# Design review: a minibinder for a DUF1934 protein

The target is a DUF1934 domain-containing protein from Eubacteriales, and the sequence used may be just one domain of it. The site consists mostly of β-strands, with a few loop residues, and mixes hydrophobic, polar and charged side chains.

Target sequence: MKDVIISITGTQTVDSGDDVIELVTDGKYCYSENESLIIYNESSLTGMEGTKTTFKIEKDVVTLTREGAVNSQMLFQKGRKHFFIYDTPYGATTMGVDTRKLHTNMGEHGGKMDIVYSVDVDNLILGKNVFSINVKEVKA

Starting binder, 72 residues: MRTLEDVIRDSRELRRAFLREARAANIAAGIIDPDSGTVRLTADEFFDMQPGGPIFMEALAEWRKEQAAANQ

Co-folded model of the target and the binder:
């Protein structure tokens, strides 16, 4: 696996304008013919295990898996709503994910991915997001 | 009596309040420009700010306890 810098921006559209939040972290990247993997962990500065986050990028589906203090597996697929169980220390619930756009351009040395989606509980919209993800290989 | 829609709205307001504080800290630390529309977060903070994240889940769990108690 290659060492990479992962940049994720999340954009939420609300009445008063867009909120843009950004995560920049180091992680691991694996590229193959049928899938790409983006993996990162929370820092272990406290000596405790954080949440491991994995994006698995296939032709028409992106799977976001989070494992640790939080456990979930979200599937993003344009034109097909998916449901996942979001399991936290506070309890578990089933959420729906409706993907409006899914664009990926991943290669051997990284790439870019954009996901436009919404999340709901019992068809009540919790929010709409635009994830913009950039993966860049760390030069040795 | 609080509804699920109220829980969703209240959790959204908590996320926005957190983002305002995080933005102020970013500016004070020189991480972002005051004119920037971006807030830099840690990995855990980023996902906490997602609409269905832990802030919502904690509120949902508390709301469910209230509903269960009212039915006893």
């Amino acid at each position: 696996m290659k060492d990479v810098i992962i940049s994720i921006t999340g954009t939420q559209t609300v009445d008063s304008g867009d909120d843009v939040i950004e995560l920049v972290t180091d992680g691991k990247y694996c590229y193959s013919e049928n899938e790409s993997l983006i993996i990162y962990n929370e820092s272990s500065l406290t000596g405790m295990e954080g949440t491991k986050t994995t994006f698995k990028i296939e032709k028409d589906v992106v799977t976001l898996t989070r494992e640790g203090a939080v456990n979930s597996q979200m599937l993003f697929q344009k034109g097909r709503k998916h449901f996942f169980i979001y399991d936290t220390p506070y309890g578990a619930t089933t959420m729906g994910v409706d993907t409006r756009k899914l664009h990926t351009n991943m290669g051997e040395h990284g790439g870019k991915m954009d996901i436009v989606y919404s999340v709901d509980v019992d068809n009540l919209i919790l929010g709409k997001n635009v994830f913009s993800i950039n993966v860049k290989e760390v030069k040795a | 009596m609080r509804t699920l829609e109220d829980v969703i709205r209240d959790s959204r307001e908590l996320r926005r309040a957190f983002l305002r504080e995080a933005r102020a800290a970013n500016i004070a630390a020189g991480i972002i420009d005051p004119d920037s529309g971006t807030v830099r977060l840690t990995a855990d903070e980023f996902f906490d700010m997602q609409p269905g994240g832990p802030i919502f889940m904690e509120a949902l769990a508390e709301w469910r306890k209230e509903q269960a108690a009212a039915n006893q």

The binder has three helices. Helix 1 touches target Asp19, Ile21, Leu124 and Leu126, and the loop after it runs beside target residues 20–24. Helix 2 and the next loop reach target Leu23, Arg66 and Phe131, while helix 3 lies near target residues 86–95.

All structures and binding effects here are predicted by computation, not measured in a laboratory. Each design makes one or two replacements in the binder and is compared with the running best, initially the starting sequence.

## 1. p.Val39Ile

In the loop after helix 1, p.Val39Ile is predicted to be tolerated, with no real gain. Like valine, isoleucine forms backbone hydrogen bonds with target Val20 and Glu22. Both are β-branched and favor an extended backbone, which probably suits this strand-like pairing. The running best is unchanged.

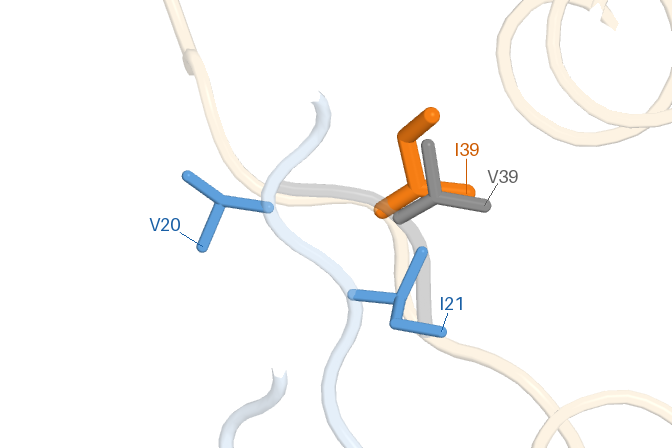
Binder p.Val39Ile beside target Val20 and Ile21, with the old side chain gray, the new one orange and target residues blue. In every panel, a dashed line is a polar contact in that particular model; a bond that most other predictions lack is treated as absent in the text.

## 2. p.Glu5Ser and p.Arg40Glu

Together, p.Glu5Ser in helix 1 and p.Arg40Glu in the loop are predicted to be severely damaging. Binder Glu5 originally rests on target Leu124, while Arg40 lies against target Val24 and forms a salt bridge with target Glu22. The variant has no reliable bound structure. Repulsion from target Glu22 is plausible, but neither replacement is tested alone.

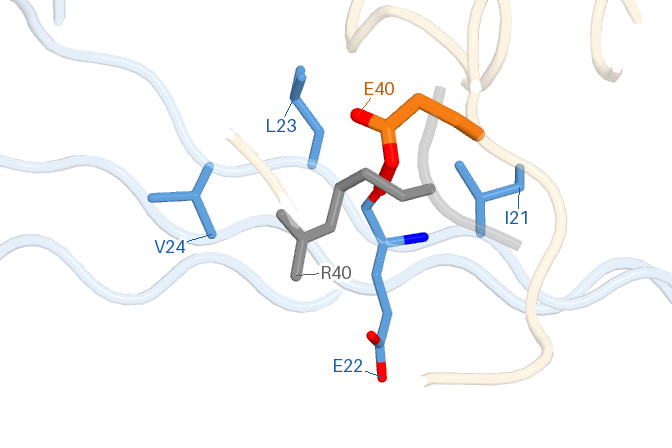
Binder p.Arg40Glu near target Ile21, Glu22, Leu23 and Val24.

## 3. p.Arg40Gln and p.Leu41Lys

The neighboring loop replacements p.Arg40Gln and p.Leu41Lys are predicted to be highly damaging as a pair. Glutamine cannot keep the salt bridge to target Glu22, and lysine brings charge to where leucine packs against target Ile21. The binder can no longer be placed with confidence, and either change could be responsible.

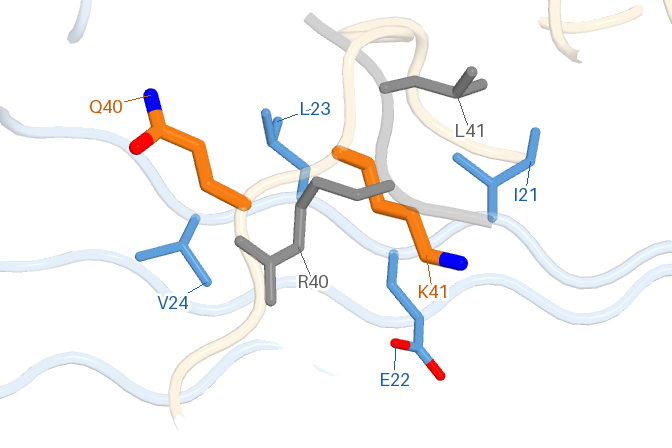
Binder p.Arg40Gln and p.Leu41Lys alongside target residues Ile21 to Val24.

## 4. p.Arg64Phe

In helix 3, p.Arg64Phe is predicted to be tolerated, leaving the running best in place. Arginine hydrogen-bonds to target Thr93 and the backbone of target Ala92, whereas phenylalanine lies across target Tyr90 to Thr93. Among other shifts, binder Asp44 gains a salt bridge with target Arg66. The new packing may roughly offset the lost hydrogen bonds.

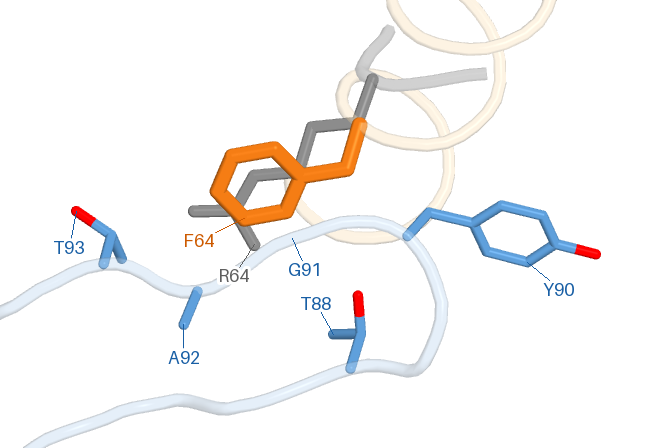
Binder p.Arg64Phe with target Thr88, Tyr90, Gly91, Ala92 and Thr93.

## 5. p.Leu41Arg

The loop replacement p.Leu41Arg is predicted to be strongly damaging. Leucine covers target Ile21 while its backbone bonds to target Glu22; with arginine, no dependable complex emerges. A long, charged side chain probably fits this hydrophobic spot poorly. That suggests lysine could account for the result of design 3, without proving it.

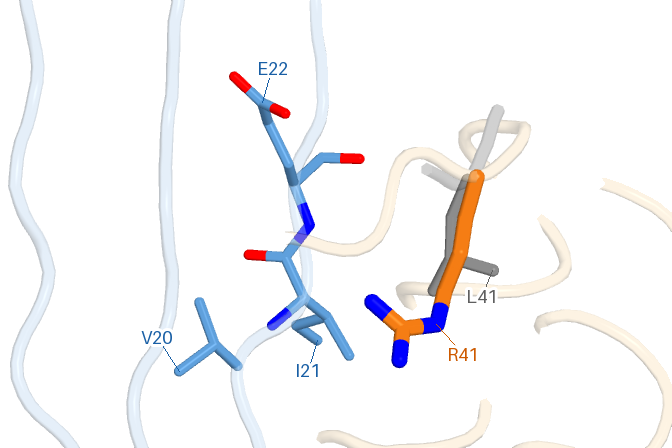
Binder p.Leu41Arg, overlaid on the starting pose, with target Val20, Ile21 and Glu22.

## 6. p.Val39Lys

In the same loop, p.Val39Lys is predicted to be very damaging. Valine's backbone pairs with target Val20 and Glu22, but the lysine variant has no convincing placement. Lysine has the same backbone groups, so the likely cause is the loss of a compact, branched side chain that supports the loop's shape.

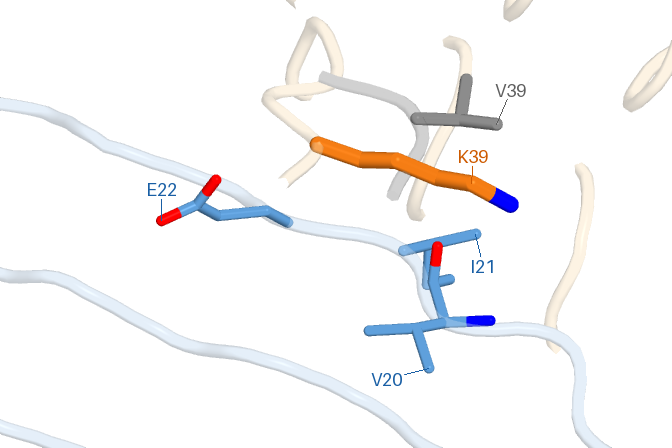
Binder p.Val39Lys, overlaid on the starting pose, beside target Val20, Ile21 and Glu22.

## 7. p.Arg40His

Also in this loop, p.Arg40His is predicted to be tolerated, though it does not displace the running best. Histidine still touches target Glu22 but gives up arginine's salt bridge and its contact with target Val24. The salt bridge therefore appears dispensable, and its loss alone is unlikely to explain designs 2 and 3.

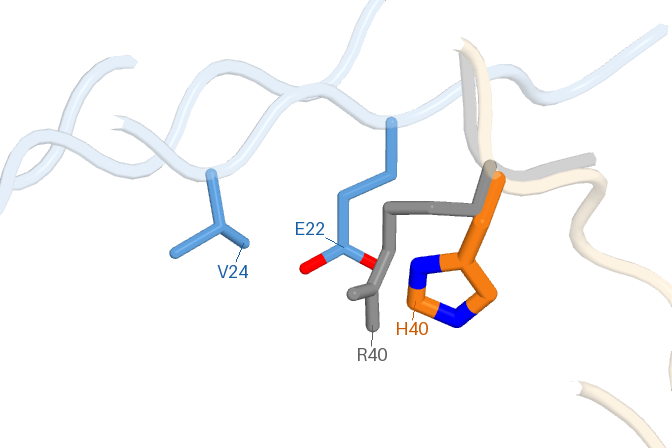
Binder p.Arg40His next to target Glu22 and Val24.

## 8. p.Leu60Met

The helix 3 replacement p.Leu60Met is predicted to be tolerated, without benefit. Leucine rests on target Thr93, which the more flexible methionine only grazes. Binder Met57 and Glu58 also lose some packing, while binder Arg12 gains hydrogen bonds to the backbone of target Ile125 and Leu126. Close contact at position 60 seems optional, and leucine stays.

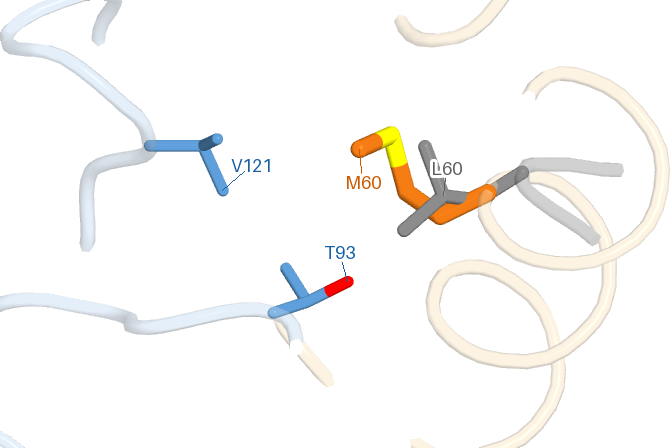
Binder p.Leu60Met near target Thr93 and Val121.

## 9. p.Gln50Trp

In the loop after helix 2, p.Gln50Trp is predicted to be tolerated but no better. Glutamine hydrogen-bonds to target Asn129 and touches target Phe131. Tryptophan loses that bond, keeps the Phe131 contact and reaches target Leu64, Met74 and Tyr117. There is apparently room for a large ring, but the extra hydrophobic contact brings no net gain, so glutamine remains.

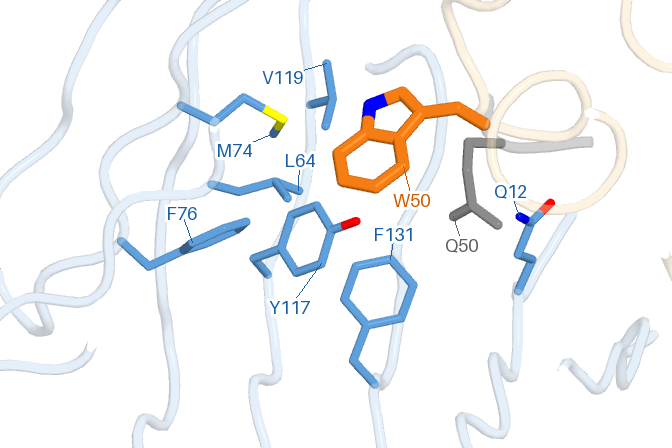
Binder p.Gln50Trp among target residues including Leu64, Met74, Tyr117 and Phe131.

## 10. p.Arg12Trp

On helix 1, p.Arg12Trp is predicted to be tolerated, with the running best unchanged. Arginine only brushes target Ile125 and Leu126. Tryptophan lies against target Gln12 and Val14 and hydrogen-bonds to the backbone of target Leu126. Losses elsewhere, including the salt bridge from binder Arg16 to target Asp19, may cancel these gains.

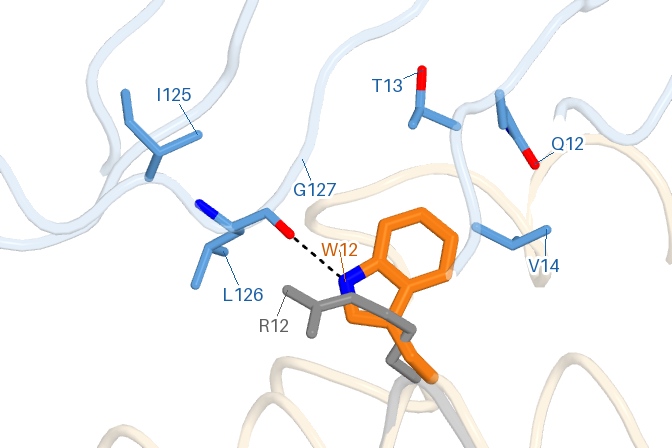
Binder p.Arg12Trp near target Gln12, Val14, Ile125 and Leu126.

## 11. p.Phe46Leu

Within helix 2, p.Phe46Leu is predicted to be tolerated, finishing about level with the running best, which stays. Phenylalanine spans target Ile8 to Gly10, Ile21 to Leu23, and Phe131. Leucine keeps only target Ile8, Leu23 and Phe131, and some polar contacts shift elsewhere. Covering these hydrophobic side chains may matter more than having a ring.

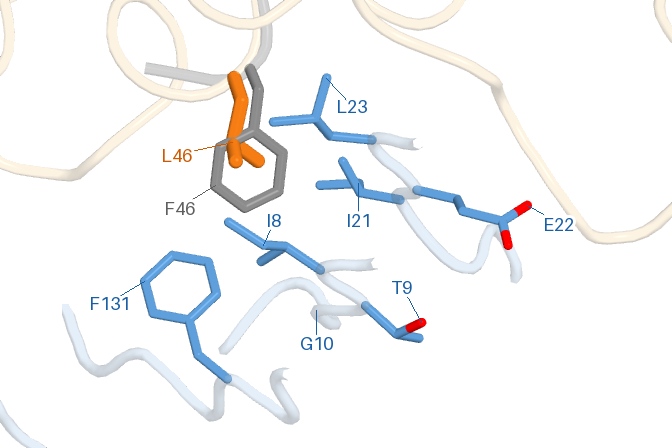
Binder p.Phe46Leu with target residues including Ile8, Ile21, Leu23 and Phe131.

## 12. p.Phe56Thr

In helix 3, p.Phe56Thr is predicted to be severely damaging. Phenylalanine sits against target Met95, Val121 and Leu126, and the threonine variant yields no trustworthy complex. Threonine is smaller, more polar and less suited to a helix, so it probably leaves this hydrophobic patch poorly covered.

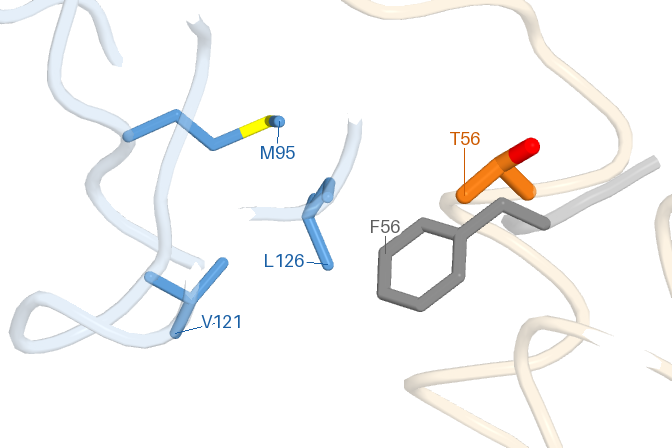
Binder p.Phe56Thr facing target Met95, Val121 and Leu126.

## 13. p.Leu19Arg

The helix 1 replacement p.Leu19Arg is predicted to be highly damaging. Leucine packs against target Ile21, as binder Leu41 does; with arginine, the binder's position becomes uncertain. Although target Asp19 is nearby, its opposite charge does not appear to make up for disturbing this hydrophobic cluster.

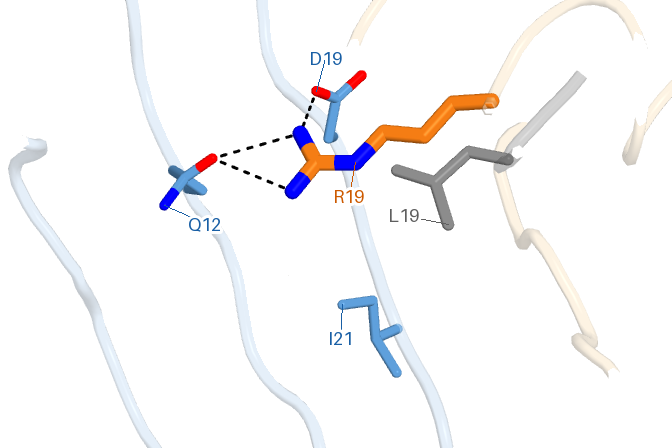
Binder p.Leu19Arg near target Gln12, Asp19 and Ile21.

## 14. p.Val39Tyr

Back in the loop after helix 1, p.Val39Tyr is predicted to be strongly damaging. No reliable arrangement replaces valine's backbone pairing with target Val20 and Glu22. Since isoleucine is accepted while lysine and tyrosine are not, the position seems to need a compact, β-branched hydrophobic residue.

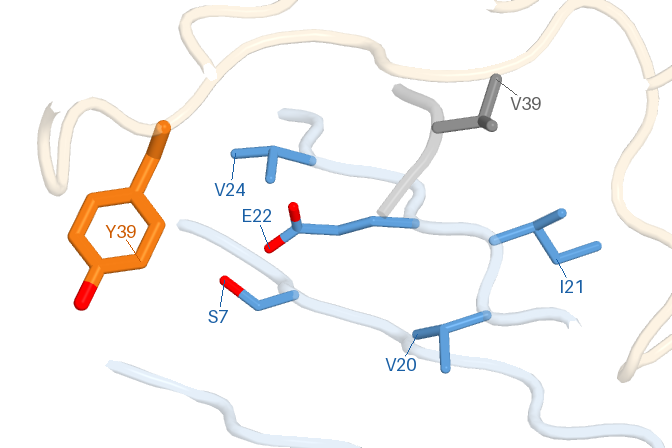
Binder p.Val39Tyr, overlaid on the starting pose, near target Ser7, Val20, Ile21, Glu22 and Val24.

## 15. p.Leu41Phe and p.Asp44Ser

Combining p.Leu41Phe in the loop with p.Asp44Ser in helix 2 is predicted to be very damaging. Serine removes a negative charge close to target Glu42, which might be expected to help, while phenylalanine adds bulk where leucine meets target Ile21. No credible complex results. Crowding at position 41 is possible, but the two effects cannot be separated.

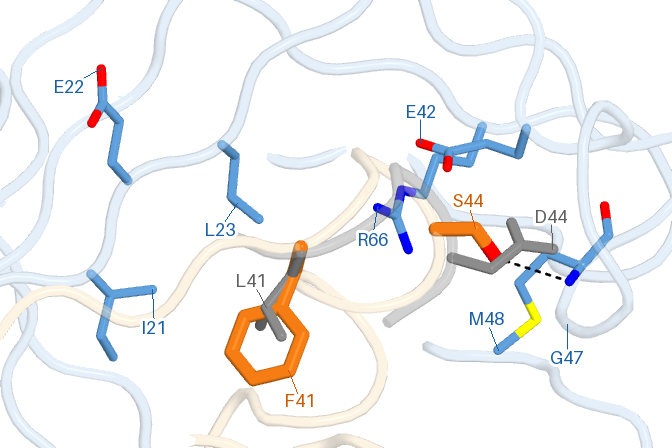
Binder p.Leu41Phe and p.Asp44Ser with target residues including Ile21, Glu22, Glu42 and Arg66.

## 16. p.Thr42Ser and p.Glu58Arg

Together, p.Thr42Ser just before helix 2 and p.Glu58Arg in helix 3 are predicted to be advantageous. Serine, like threonine, hardly touches target Leu23, and arginine rests on target Tyr90 as glutamate does. Arginine can interact favorably with an aromatic ring, but these similar contacts do not explain the gain or show which replacement supplies it. Both enter the running best.

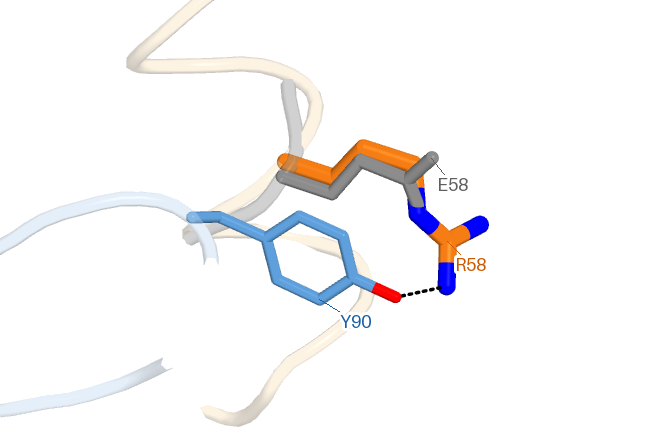
Binder p.Glu58Arg beside target Tyr90.

## 17. p.Asp48Asn

In helix 2, p.Asp48Asn is predicted to be advantageous and joins the running best. Aspartate only skims target Arg66, and neutral asparagine has no consistent target contact. Nearby, binder Phe47 gains packing with target Val70 and Tyr86, and binder Met49 with target Ile21, although binder Arg15 and Arg16 lose contacts. The benefit may be indirect, through how helix 2 settles.

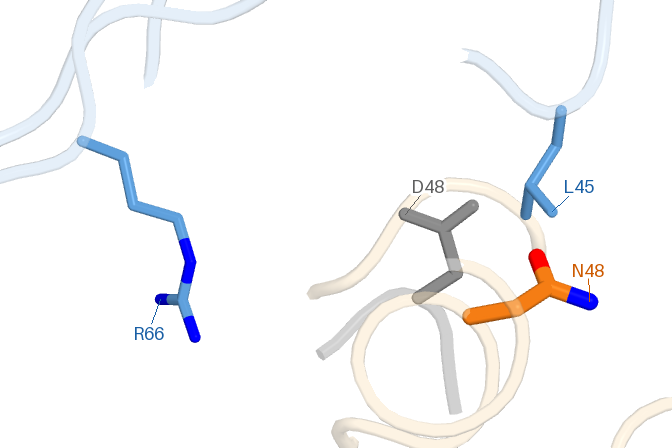
Binder p.Asp48Asn near target Leu45 and Arg66.

## 18. p.Pro51Asp

In the loop after helix 2, p.Pro51Asp is predicted to be damaging. Aspartate keeps proline's contacts with target Leu126, Gly127 and Asn129 and adds a hydrogen bond to Asn129, but binder Gln50 loses its own bond to that residue. Despite new hydrogen bonds elsewhere, giving up proline's rigidity or adding charge beside a leucine may cost more. Proline is retained.

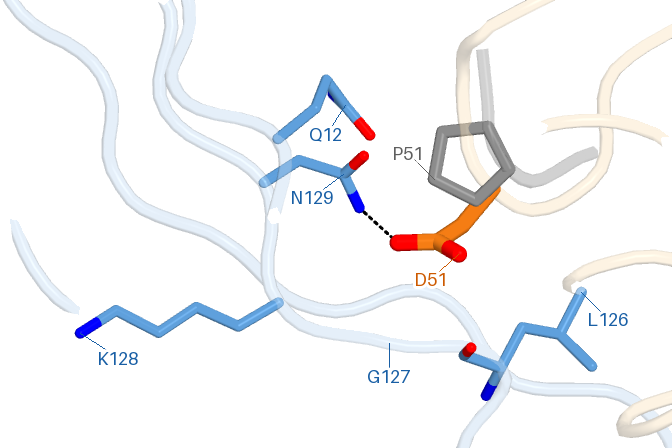
Binder p.Pro51Asp with target Gln12 and residues Leu126 to Asn129.

## 19. p.Phe47Glu

The helix 2 replacement p.Phe47Glu is predicted to be advantageous and is kept. Phenylalanine packs against target Arg66, Val70 and Tyr86. Glutamate stays against Arg66, forms a salt bridge with it and hydrogen-bonds to Tyr86. Matching these polar groups probably outweighs the lost packing and the loss of a hydrogen bond from binder Arg58 to target Tyr90.

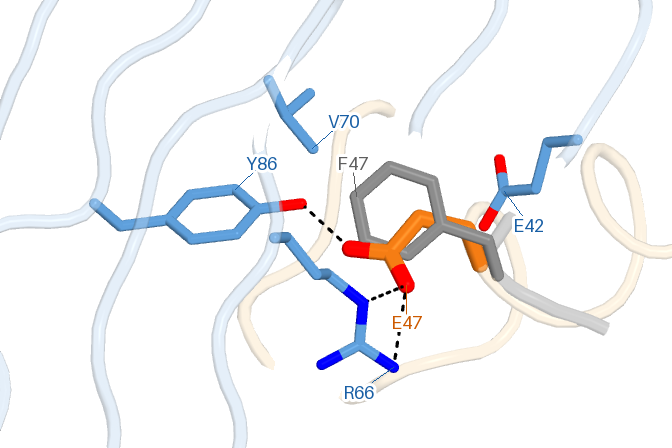
Binder p.Phe47Glu among target Glu42, Arg66, Val70 and Tyr86.

## The resulting binder

The best design overall is design 19, carrying p.Thr42Ser, p.Phe47Glu, p.Asp48Asn and p.Glu58Arg. It is predicted to be far better than the start, and its interface is modelled with confidence.

Final sequence: MRTLEDVIRDSRELRRAFLREARAANIAAGIIDPDSGTVRLSADEFENMQPGGPIFMRALAEWRKEQAAANQ

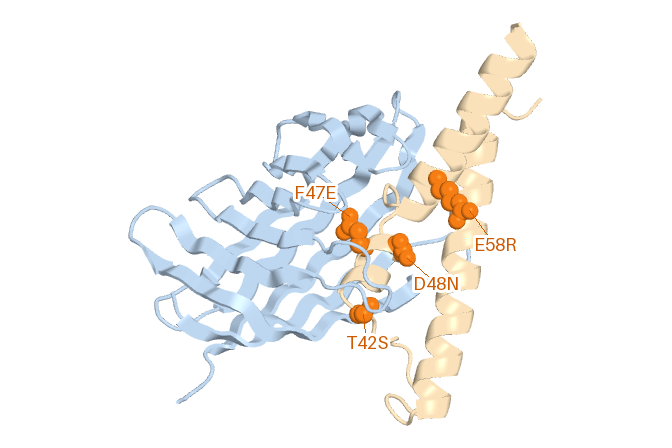
The whole final complex, with the target pale blue, the binder pale orange and side chains that differ from the start as orange spheres.

## What this target wants

The predictions favor a binder loop that pairs its backbone with target Val20 and Glu22, with valine or isoleucine at binder position 39. They also favor hydrophobic cover: binder Leu19 and Leu41 on target Ile21, Phe56 on target Met95, Val121 and Leu126, and phenylalanine or leucine at 46 on target Ile8, Leu23 and Phe131. Binder Leu4 and Ile8 cover target Leu124, and Met57 lies on target Tyr86 and Thr88, but these positions are untested.

Where the target offers Arg66 and Tyr86, the predictions prefer glutamate at binder position 47. They also favor asparagine over aspartate at 48, and Ser42 with Arg58 as a pair. Binder positions 12, 40, 50, 60 and 64 each accept an alternative, but added aromatic contact at 12, 50 or 64 brings no predicted gain.

The predictions argue against arginine at binder position 19 or 41, lysine or tyrosine at 39, threonine at 56, and aspartate in place of Pro51.